The target was a bacterial chemoreceptor zinc-binding domain-containing protein.

Target sequence: MTSINSSLEPEIQRLREVRHGFLRLHKALLDAERETYEQHFGKIQTNGDFFQLVISHEWFDWLRPMSQFIVQVDELLDDKDAIAASQIDDLIQQAKKLLKASEEGAPAEQRYDQAIQRSPDIAFMHAALLNSLK

Starting nanobody, numbered sequentially along the chain: QVQLVESGGGLVQPGGSLRLSCAASGRSASSIGMNWVRQPPGKGLEWVSGISGDGSSKTYADSVEGRFTIIRDNDKKMVYLQMTSLKTEDTAVYYCAKGYLNEDYPVLDYEGQGTQVTVSS

In silico complex, binder last:
Amino acid sequence: MTSINSSLEPEIQRLREVRHGFLRLHKALLDAERETYEQHFGKIQTNGDFFQLVISHEWFDWLRPMSQFIVQVDELLDDKDAIAASQIDDLIQQAKKLLKASEEGAPAEQRYDQAIQRSPDIAFMHAALLNSLK
Amino acid sequence: QVQLVESGGGLVQPGGSLRLSCAASGRSASSIGMNWVRQPPGKGLEWVSGISGDGSSKTYADSVEGRFTIIRDNDKKMVYLQMTSLKTEDTAVYYCAKGYLNEDYPVLDYEGQGTQVTVSS
Repeated sequence: MTSINSSLEPEIQRLREVRHGFLRLHKALLDAERETYEQHFGKIQTNGDFFQLVISHEWFDWLRPMSQFIVQVDELLDDKDAIAASQIDDLIQQAKKLLKASEEGAPAEQRYDQAIQRSPDIAFMHAALLNSLK
Repeated sequence: QVQLVESGGGLVQPGGSLRLSCAASGRSASSIGMNWVRQPPGKGLEWVSGISGDGSSKTYADSVEGRFTIIRDNDKKMVYLQMTSLKTEDTAVYYCAKGYLNEDYPVLDYEGQGTQVTVSS
């Protein structure tokens, strides 16, 4: 989409790249959580059943803020005429909060840390996103 | 932010029809998919139907295919669920939710009080 404010175009492009990285990370995390869910609760029979669990089951609740972030970025970028630099900055800060992983942090940070430790692909995506946010 | 308000629920007999409405406000929603989810009594949320931002792609859960129709009017910022041939198992609180229709990327953001649909003799 064409930006009317060319002084913000680099920041908008950075946000697009961050959003793309979060889409990939979110899918990888869902796949990883599906595997651990199945270990605890039994096989998920269809992708439709998986989709229903993602929206309904507490096992996946910690990932919902990443889904919300992705939607919020798309809402902002849908109307470029009204984008303020502070709105981009706020979303970048939210992205940084979502990427906190810690053995000793909040429950979501612990779950994320465990996923990073279990998967080289997730660890790579995590590091790439952190670099894009510097 | 897009804020969502559901309405149009009520009590209806089996075989009857209802039309649910979801009013969206705030920034443009033309690029954001919209969905209906429901919560039957004593059960978890169940995805019902979704529609792409431009309305060109519609999807339905197997349990409602052929009976429910999702409709989008971006000029009025409204999404509807036209329900026909209602069954007692359609009884639930219905919510609308922002997000994408892609089952590989089930990215949903849902809030609101919902609207109650009761199908009873």

All structures and outcomes here were predicted by computer rather than measured.

The first round combined S30H, K98E and D109Q. The binder's Ser30, in the CDR1 loop, only grazed target Asp78. At either end of CDR3, Lys98 lay against target Val71 and formed a salt bridge with Glu75, while Asp109 rested on Gln68. In complex with the target, this variant was predicted to have reduced affinity, and the starting design remained the baseline. No reliable pose emerged. Turning Lys98 into an acid beside target Glu75 plausibly replaced attraction with repulsion, though that mutation was never tried alone.

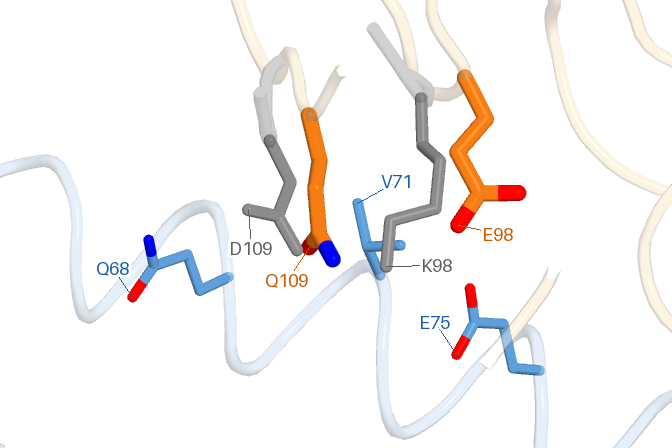
D109Q and K98E near target Gln68, Val71 and Glu75, with old side chains in gray, new ones in orange and target residues in blue. Throughout, dashed lines are the polar contacts of just the one model drawn; a bond that most other predictions lack is treated as absent in the text.

Next came Y100R, at a CDR3 tyrosine that hydrogen-bonded to target Arg19 and Asp74. It seemed to leave predicted affinity intact, and the baseline stood. The arginine formed a salt bridge with Asp74 but also brought its positive charge close to Arg19, so the two effects may have cancelled.

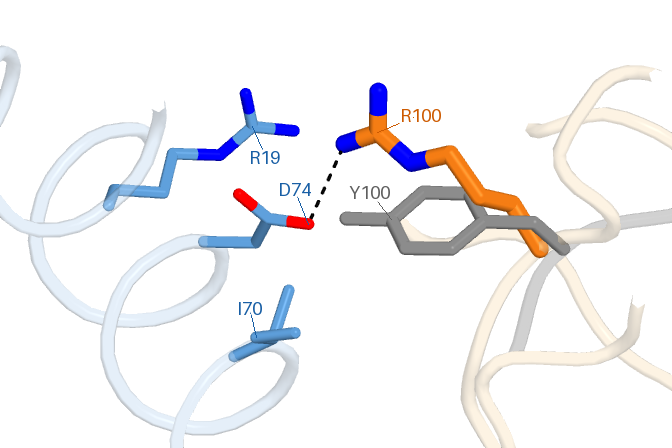
Y100R beside target Arg19, Ile70 and Asp74.

P106I replaced a CDR3 proline that sat against target Phe51. On evaluation, this binder was predicted to bind more strongly than the baseline, and it took over that role. The isoleucine kept Phe51 and also reached target Leu30, Phe50 and Val54, while the binder's neighboring Tyr105 shifted from target Lys27 to Leu23. A larger, branched hydrocarbon probably covered this greasy patch more fully than the compact proline ring, shielding more of it from water.

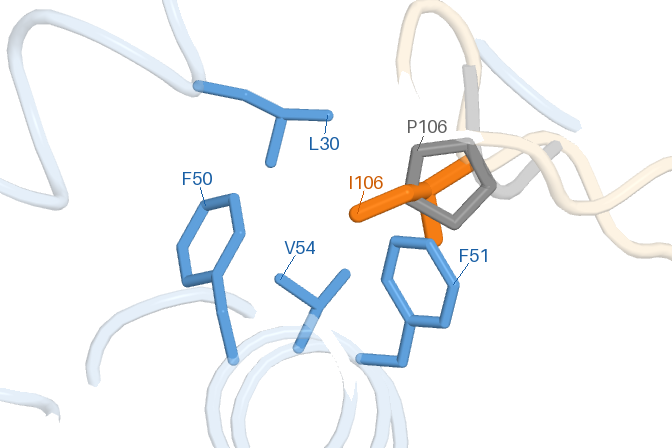
P106I with target Leu30, Phe50, Phe51 and Val54.

The following round brought I32N, G99R and D109I. In the binder, Ile32 of CDR1 leaned on target Glu75, Gly99 brushed Val71, and Asp109 lay against Gln68 and Val71. Here the mutations sharply lowered computed binding and were dropped. The complex could not be modelled with confidence. An arginine may have been too bulky for a glycine's place, but the other two mutations also altered contacting side chains and could have shared the blame.

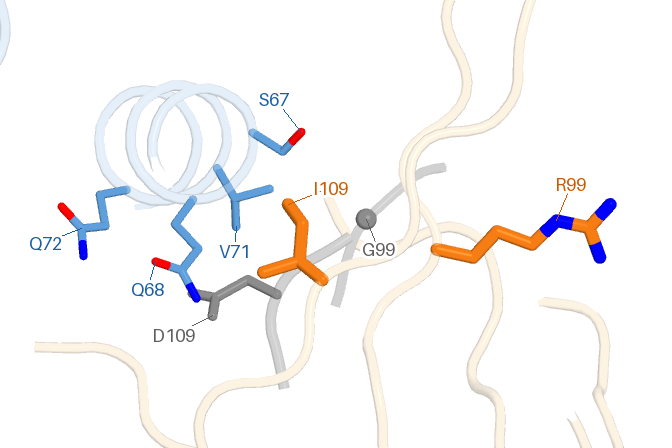
D109I and G99R near target Ser67, Gln68, Val71 and Gln72.

V107A trimmed a CDR3 valine that rested on Ser67 and Ile70 in a target helix. Judged against the baseline, the variant's predicted hold was neither firmer nor looser, so valine stayed. Alanine kept only the Ser67 contact, but the binder's Tyr105 now reached Ile70, perhaps making up for the missing methyl groups.

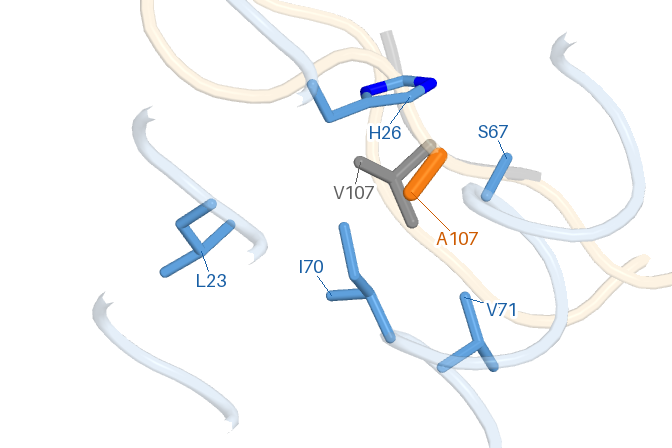
V107A among target Leu23, His26, Ser67, Ile70 and Val71.

E103M, Y105I and L108M were then made together in CDR3. Glu103 had skimmed target Phe51, Tyr105 had touched Leu23, and Leu108 had pressed on Ile55. For the modelled complex, this was a strongly affinity-reducing change, and it was discarded. Without a dependable pose, the cause remained unclear. Losing the aromatic ring at position 105 was one candidate, and disturbing the fit against target Ile55 was another.

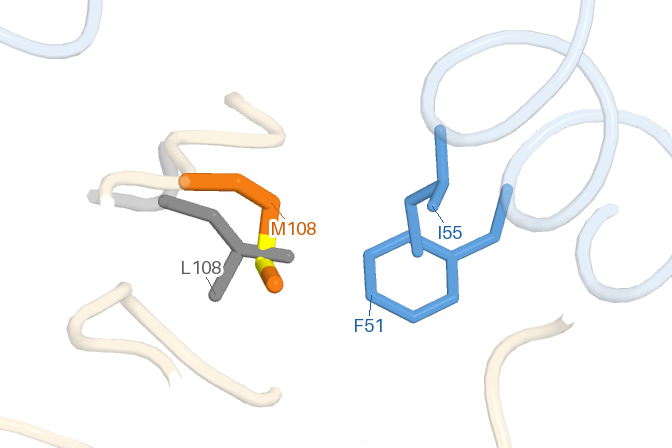
L108M beside target Phe51 and Ile55.

I106H returned to the binder isoleucine nestled among target Leu30, Phe50, Phe51 and Val54. It seemed to diminish predicted affinity, and isoleucine was retained. Histidine still met Leu30 and both phenylalanines but lost Val54. Its flat, polar ring was probably a poorer match for this hydrophobic surface, suggesting that the site rewarded shape and greasiness as well as size.

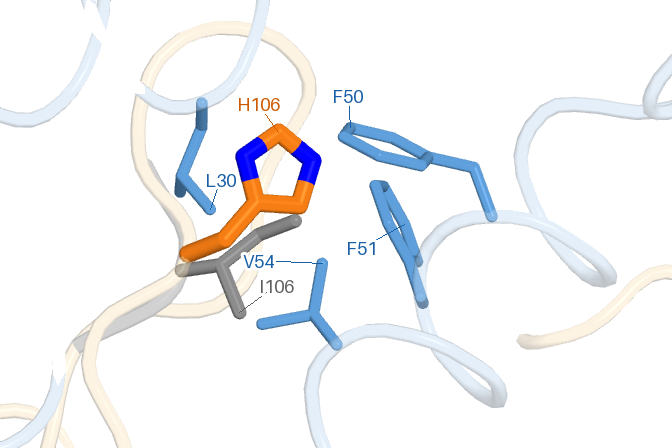
I106H with target Leu30, Phe50, Phe51 and Val54.

E103D shortened a binder glutamate that made only glancing contact with target Phe51. The resulting binder was expected to bind about as strongly as the baseline, which was left unchanged. The aspartate had no consistent contact with the target, so the original light touch had probably contributed little.

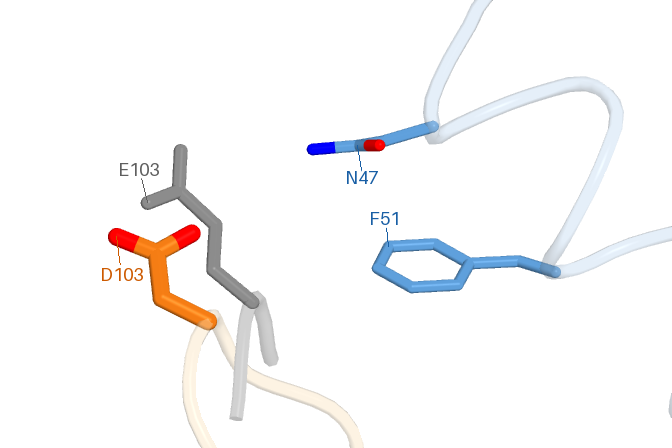
E103D near target Asn47 and Phe51.

D104E lengthened the acid next door, which had just reached target Lys27. Here the mutation kept modelled binding steady and was not adopted. Glutamate still only grazed the lysine. Although the charges were complementary, the added length produced no salt bridge, which may be why so little changed.

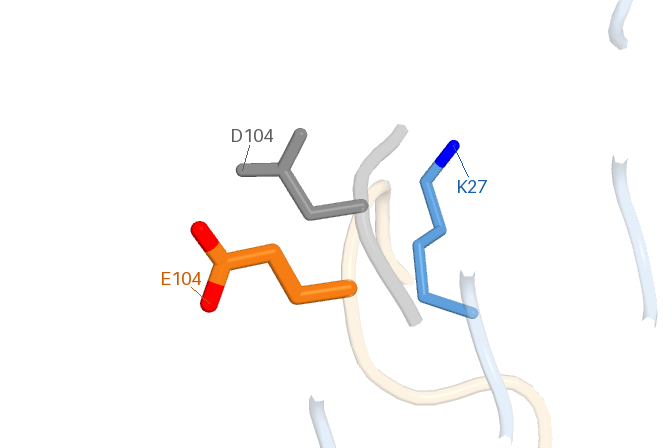
D104E beside target Lys27.

V107W put a tryptophan in place of the binder valine lying on target Ser67 and Ile70. Compared with the baseline, this variant's predicted hold was far looser, and it was set aside. It yielded no trustworthy pose. Since alanine had been tolerated here, the likeliest reading was a limit on space: the position could give up some bulk but could not house a large double ring against the helix.

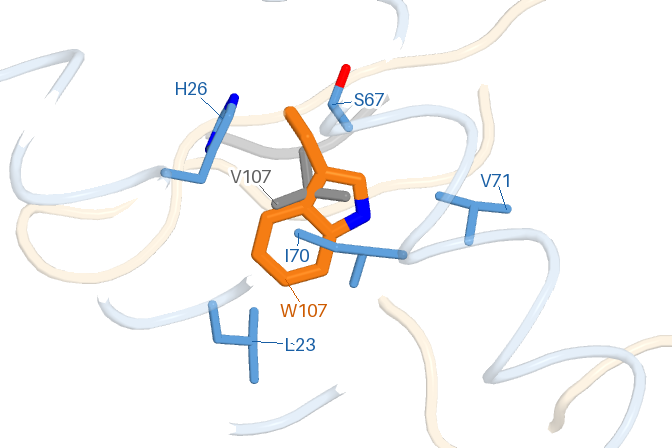
V107W among target Leu23, His26, Ser67, Ile70 and Val71.

L101R changed a CDR3 leucine that lightly brushed target Ile55. In the predicted complex, this was a strongly affinity-enhancing change, and it joined P106I in the baseline. The arginine lay against target Phe51. Elsewhere, binder Glu103 gained a backbone hydrogen bond to target Asn47, binder Tyr105 a hydrogen bond to His26, and binder Arg27 a contact with Ala82. In exchange, the binder's Trp47, Tyr100 and Ile106 lost their respective interactions with target Ile55, Asp74 and Phe50. Arginine's flat, charged tip pairs well with aromatic rings, so the gain may have come from Phe51 together with a resettling of the loop.

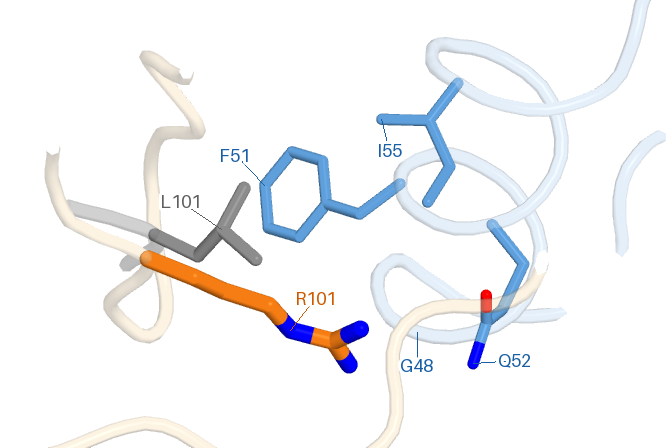
L101R with target Gly48, Phe51, Gln52 and Ile55.

D104K reversed the charge of a binder aspartate that by now sat at the fringe of target Phe51. It appeared to leave computed affinity intact and was not carried forward. The lysine lay against target Lys27 despite their like charges. Binder Tyr105 lost its contacts with target His26 and Leu30, while binder Tyr100 gained a hydrogen bond to Arg19 and Ile106 reached Ile55. Those trades may have balanced out, and charge at position 104 seemed to matter little.

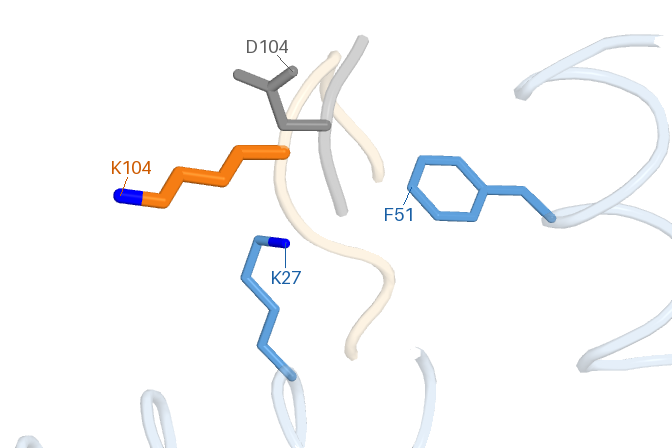
D104K near target Lys27 and Phe51.

Another round combined Y100V, D104E and Y105H. The binder's Tyr100 now only skimmed target Arg19 and Leu23, and Asp104 grazed Phe51. Its Tyr105 lay across target Leu23, His26, Lys27 and Leu30, with a hydrogen bond to His26. When evaluated, this binder was predicted to bind more strongly than the baseline, and all three mutations were kept.

Val100 made no lasting contact, and Glu104 only brushed target Lys27 and Phe51. His105 gave up Leu30 but preserved the tyrosine's other contacts, including the hydrogen bond, as a smaller polar ring reasonably could. These contacts did not explain the gain. D104E had been neutral on an earlier baseline, but no single mutation could be credited here.

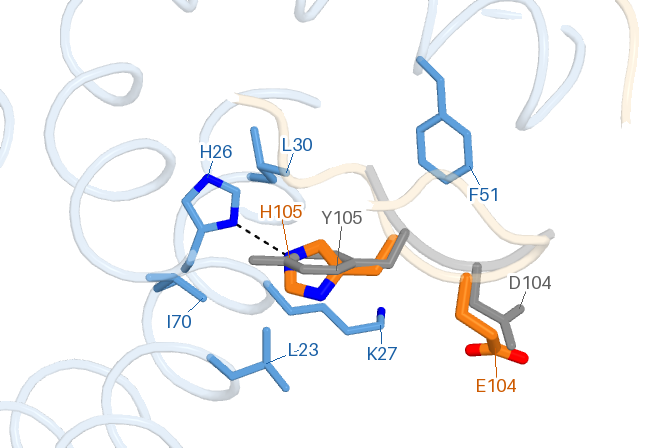
Y105H and D104E with target Leu23, His26, Lys27, Leu30, Phe51 and Ile70.

R27L, I32M and Y110E followed. In CDR1, Arg27 made faint contact with target Asp79 and Gln87, and Ile32 rested on Asp74 and Asp78. At the end of CDR3, Tyr110 lay against target Arg64. Here the combination greatly lowered predicted binding, and the baseline stood. No pose was reliable enough to show why. Removing a positive charge and adding a negative one may have suited this acidic stretch of the target poorly, though altered packing at positions 32 and 110 could also have mattered.

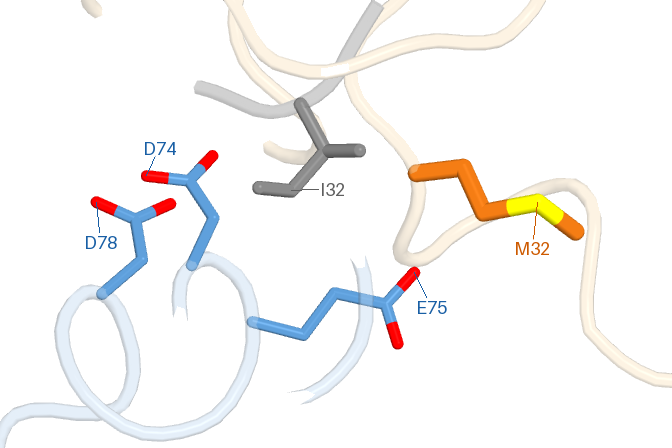
I32M beside target Asp74, Glu75 and Asp78.

H105M, V107S and D109Q were also tried together. The binder's His105 touched target Leu23 and Lys27 and hydrogen-bonded to His26, while Val107 sat on Ser67 and Ile70. Its Asp109 met target Gln68 and Val71, close to the like charge of Glu75. Judged against the baseline, the variant's modelled hold was far looser, and the mutations were dropped. There was no convincing pose to inspect. Any relief of repulsion at Glu75 was apparently outweighed, perhaps by the loss of the histidine's hydrogen bond or the valine's nonpolar surface.

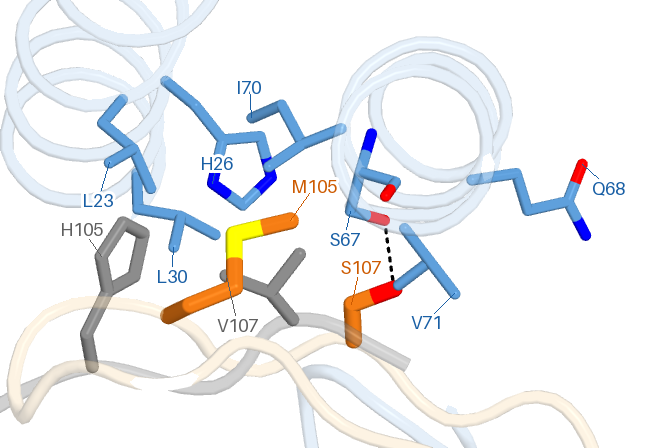
H105M and V107S among target Leu23, His26, Leu30, Ser67, Gln68, Ile70 and Val71.

The best design overall carried Y100V, L101R, D104E, Y105H and P106I. It had a confidently modelled interface and was predicted to bind far more strongly than the starting nanobody.

Final sequence: QVQLVESGGGLVQPGGSLRLSCAASGRSASSIGMNWVRQPPGKGLEWVSGISGDGSSKTYADSVEGRFTIIRDNDKKMVYLQMTSLKTEDTAVYYCAKGVRNEEHIVLDYEGQGTQVTVSS

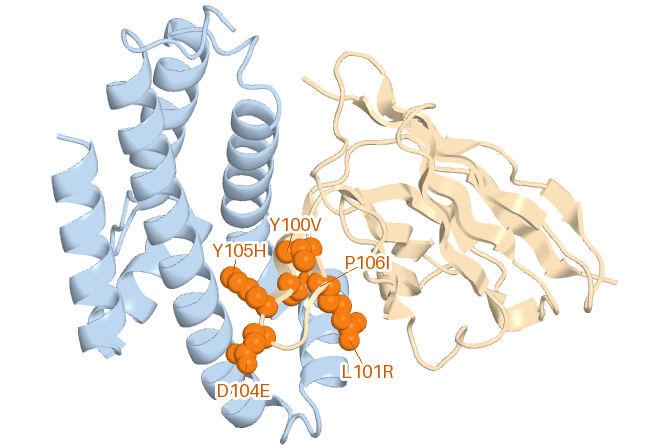
The whole final complex, with the target in pale blue, the binder in pale orange and the side chains that differ from the start as orange spheres.

Taken together, the predictions favored a binder whose CDR3 covered the hydrophobic patch around target Phe51. The clearest evidence was for a branched, nonpolar isoleucine at binder position 106 and an arginine at 101 lying against the phenylalanine. The best design also had a hydrogen-bonding ring at 105 facing target His26 and a small side chain at 107 by Ser67. Around these, it retained binder Lys98 paired with target Glu75, Ser31 and Ile32 at Asp78, Asp109 on Gln68 and Val71, and Tyr110 on Arg64, though none was tested alone. Nor were the framework's Leu45 and Trp47, which met target Ile55 and Gln52.

Binder positions 100 and 104 were forgiving, and 103 accepted a shorter acid. The predictions argued against histidine at 106 and a side chain as bulky as tryptophan at 107. With less certainty, since the mutations came in groups, they also discouraged reversing the charge at 98, crowding position 99, removing the ring at 105, or replacing Ile32 or Asp109.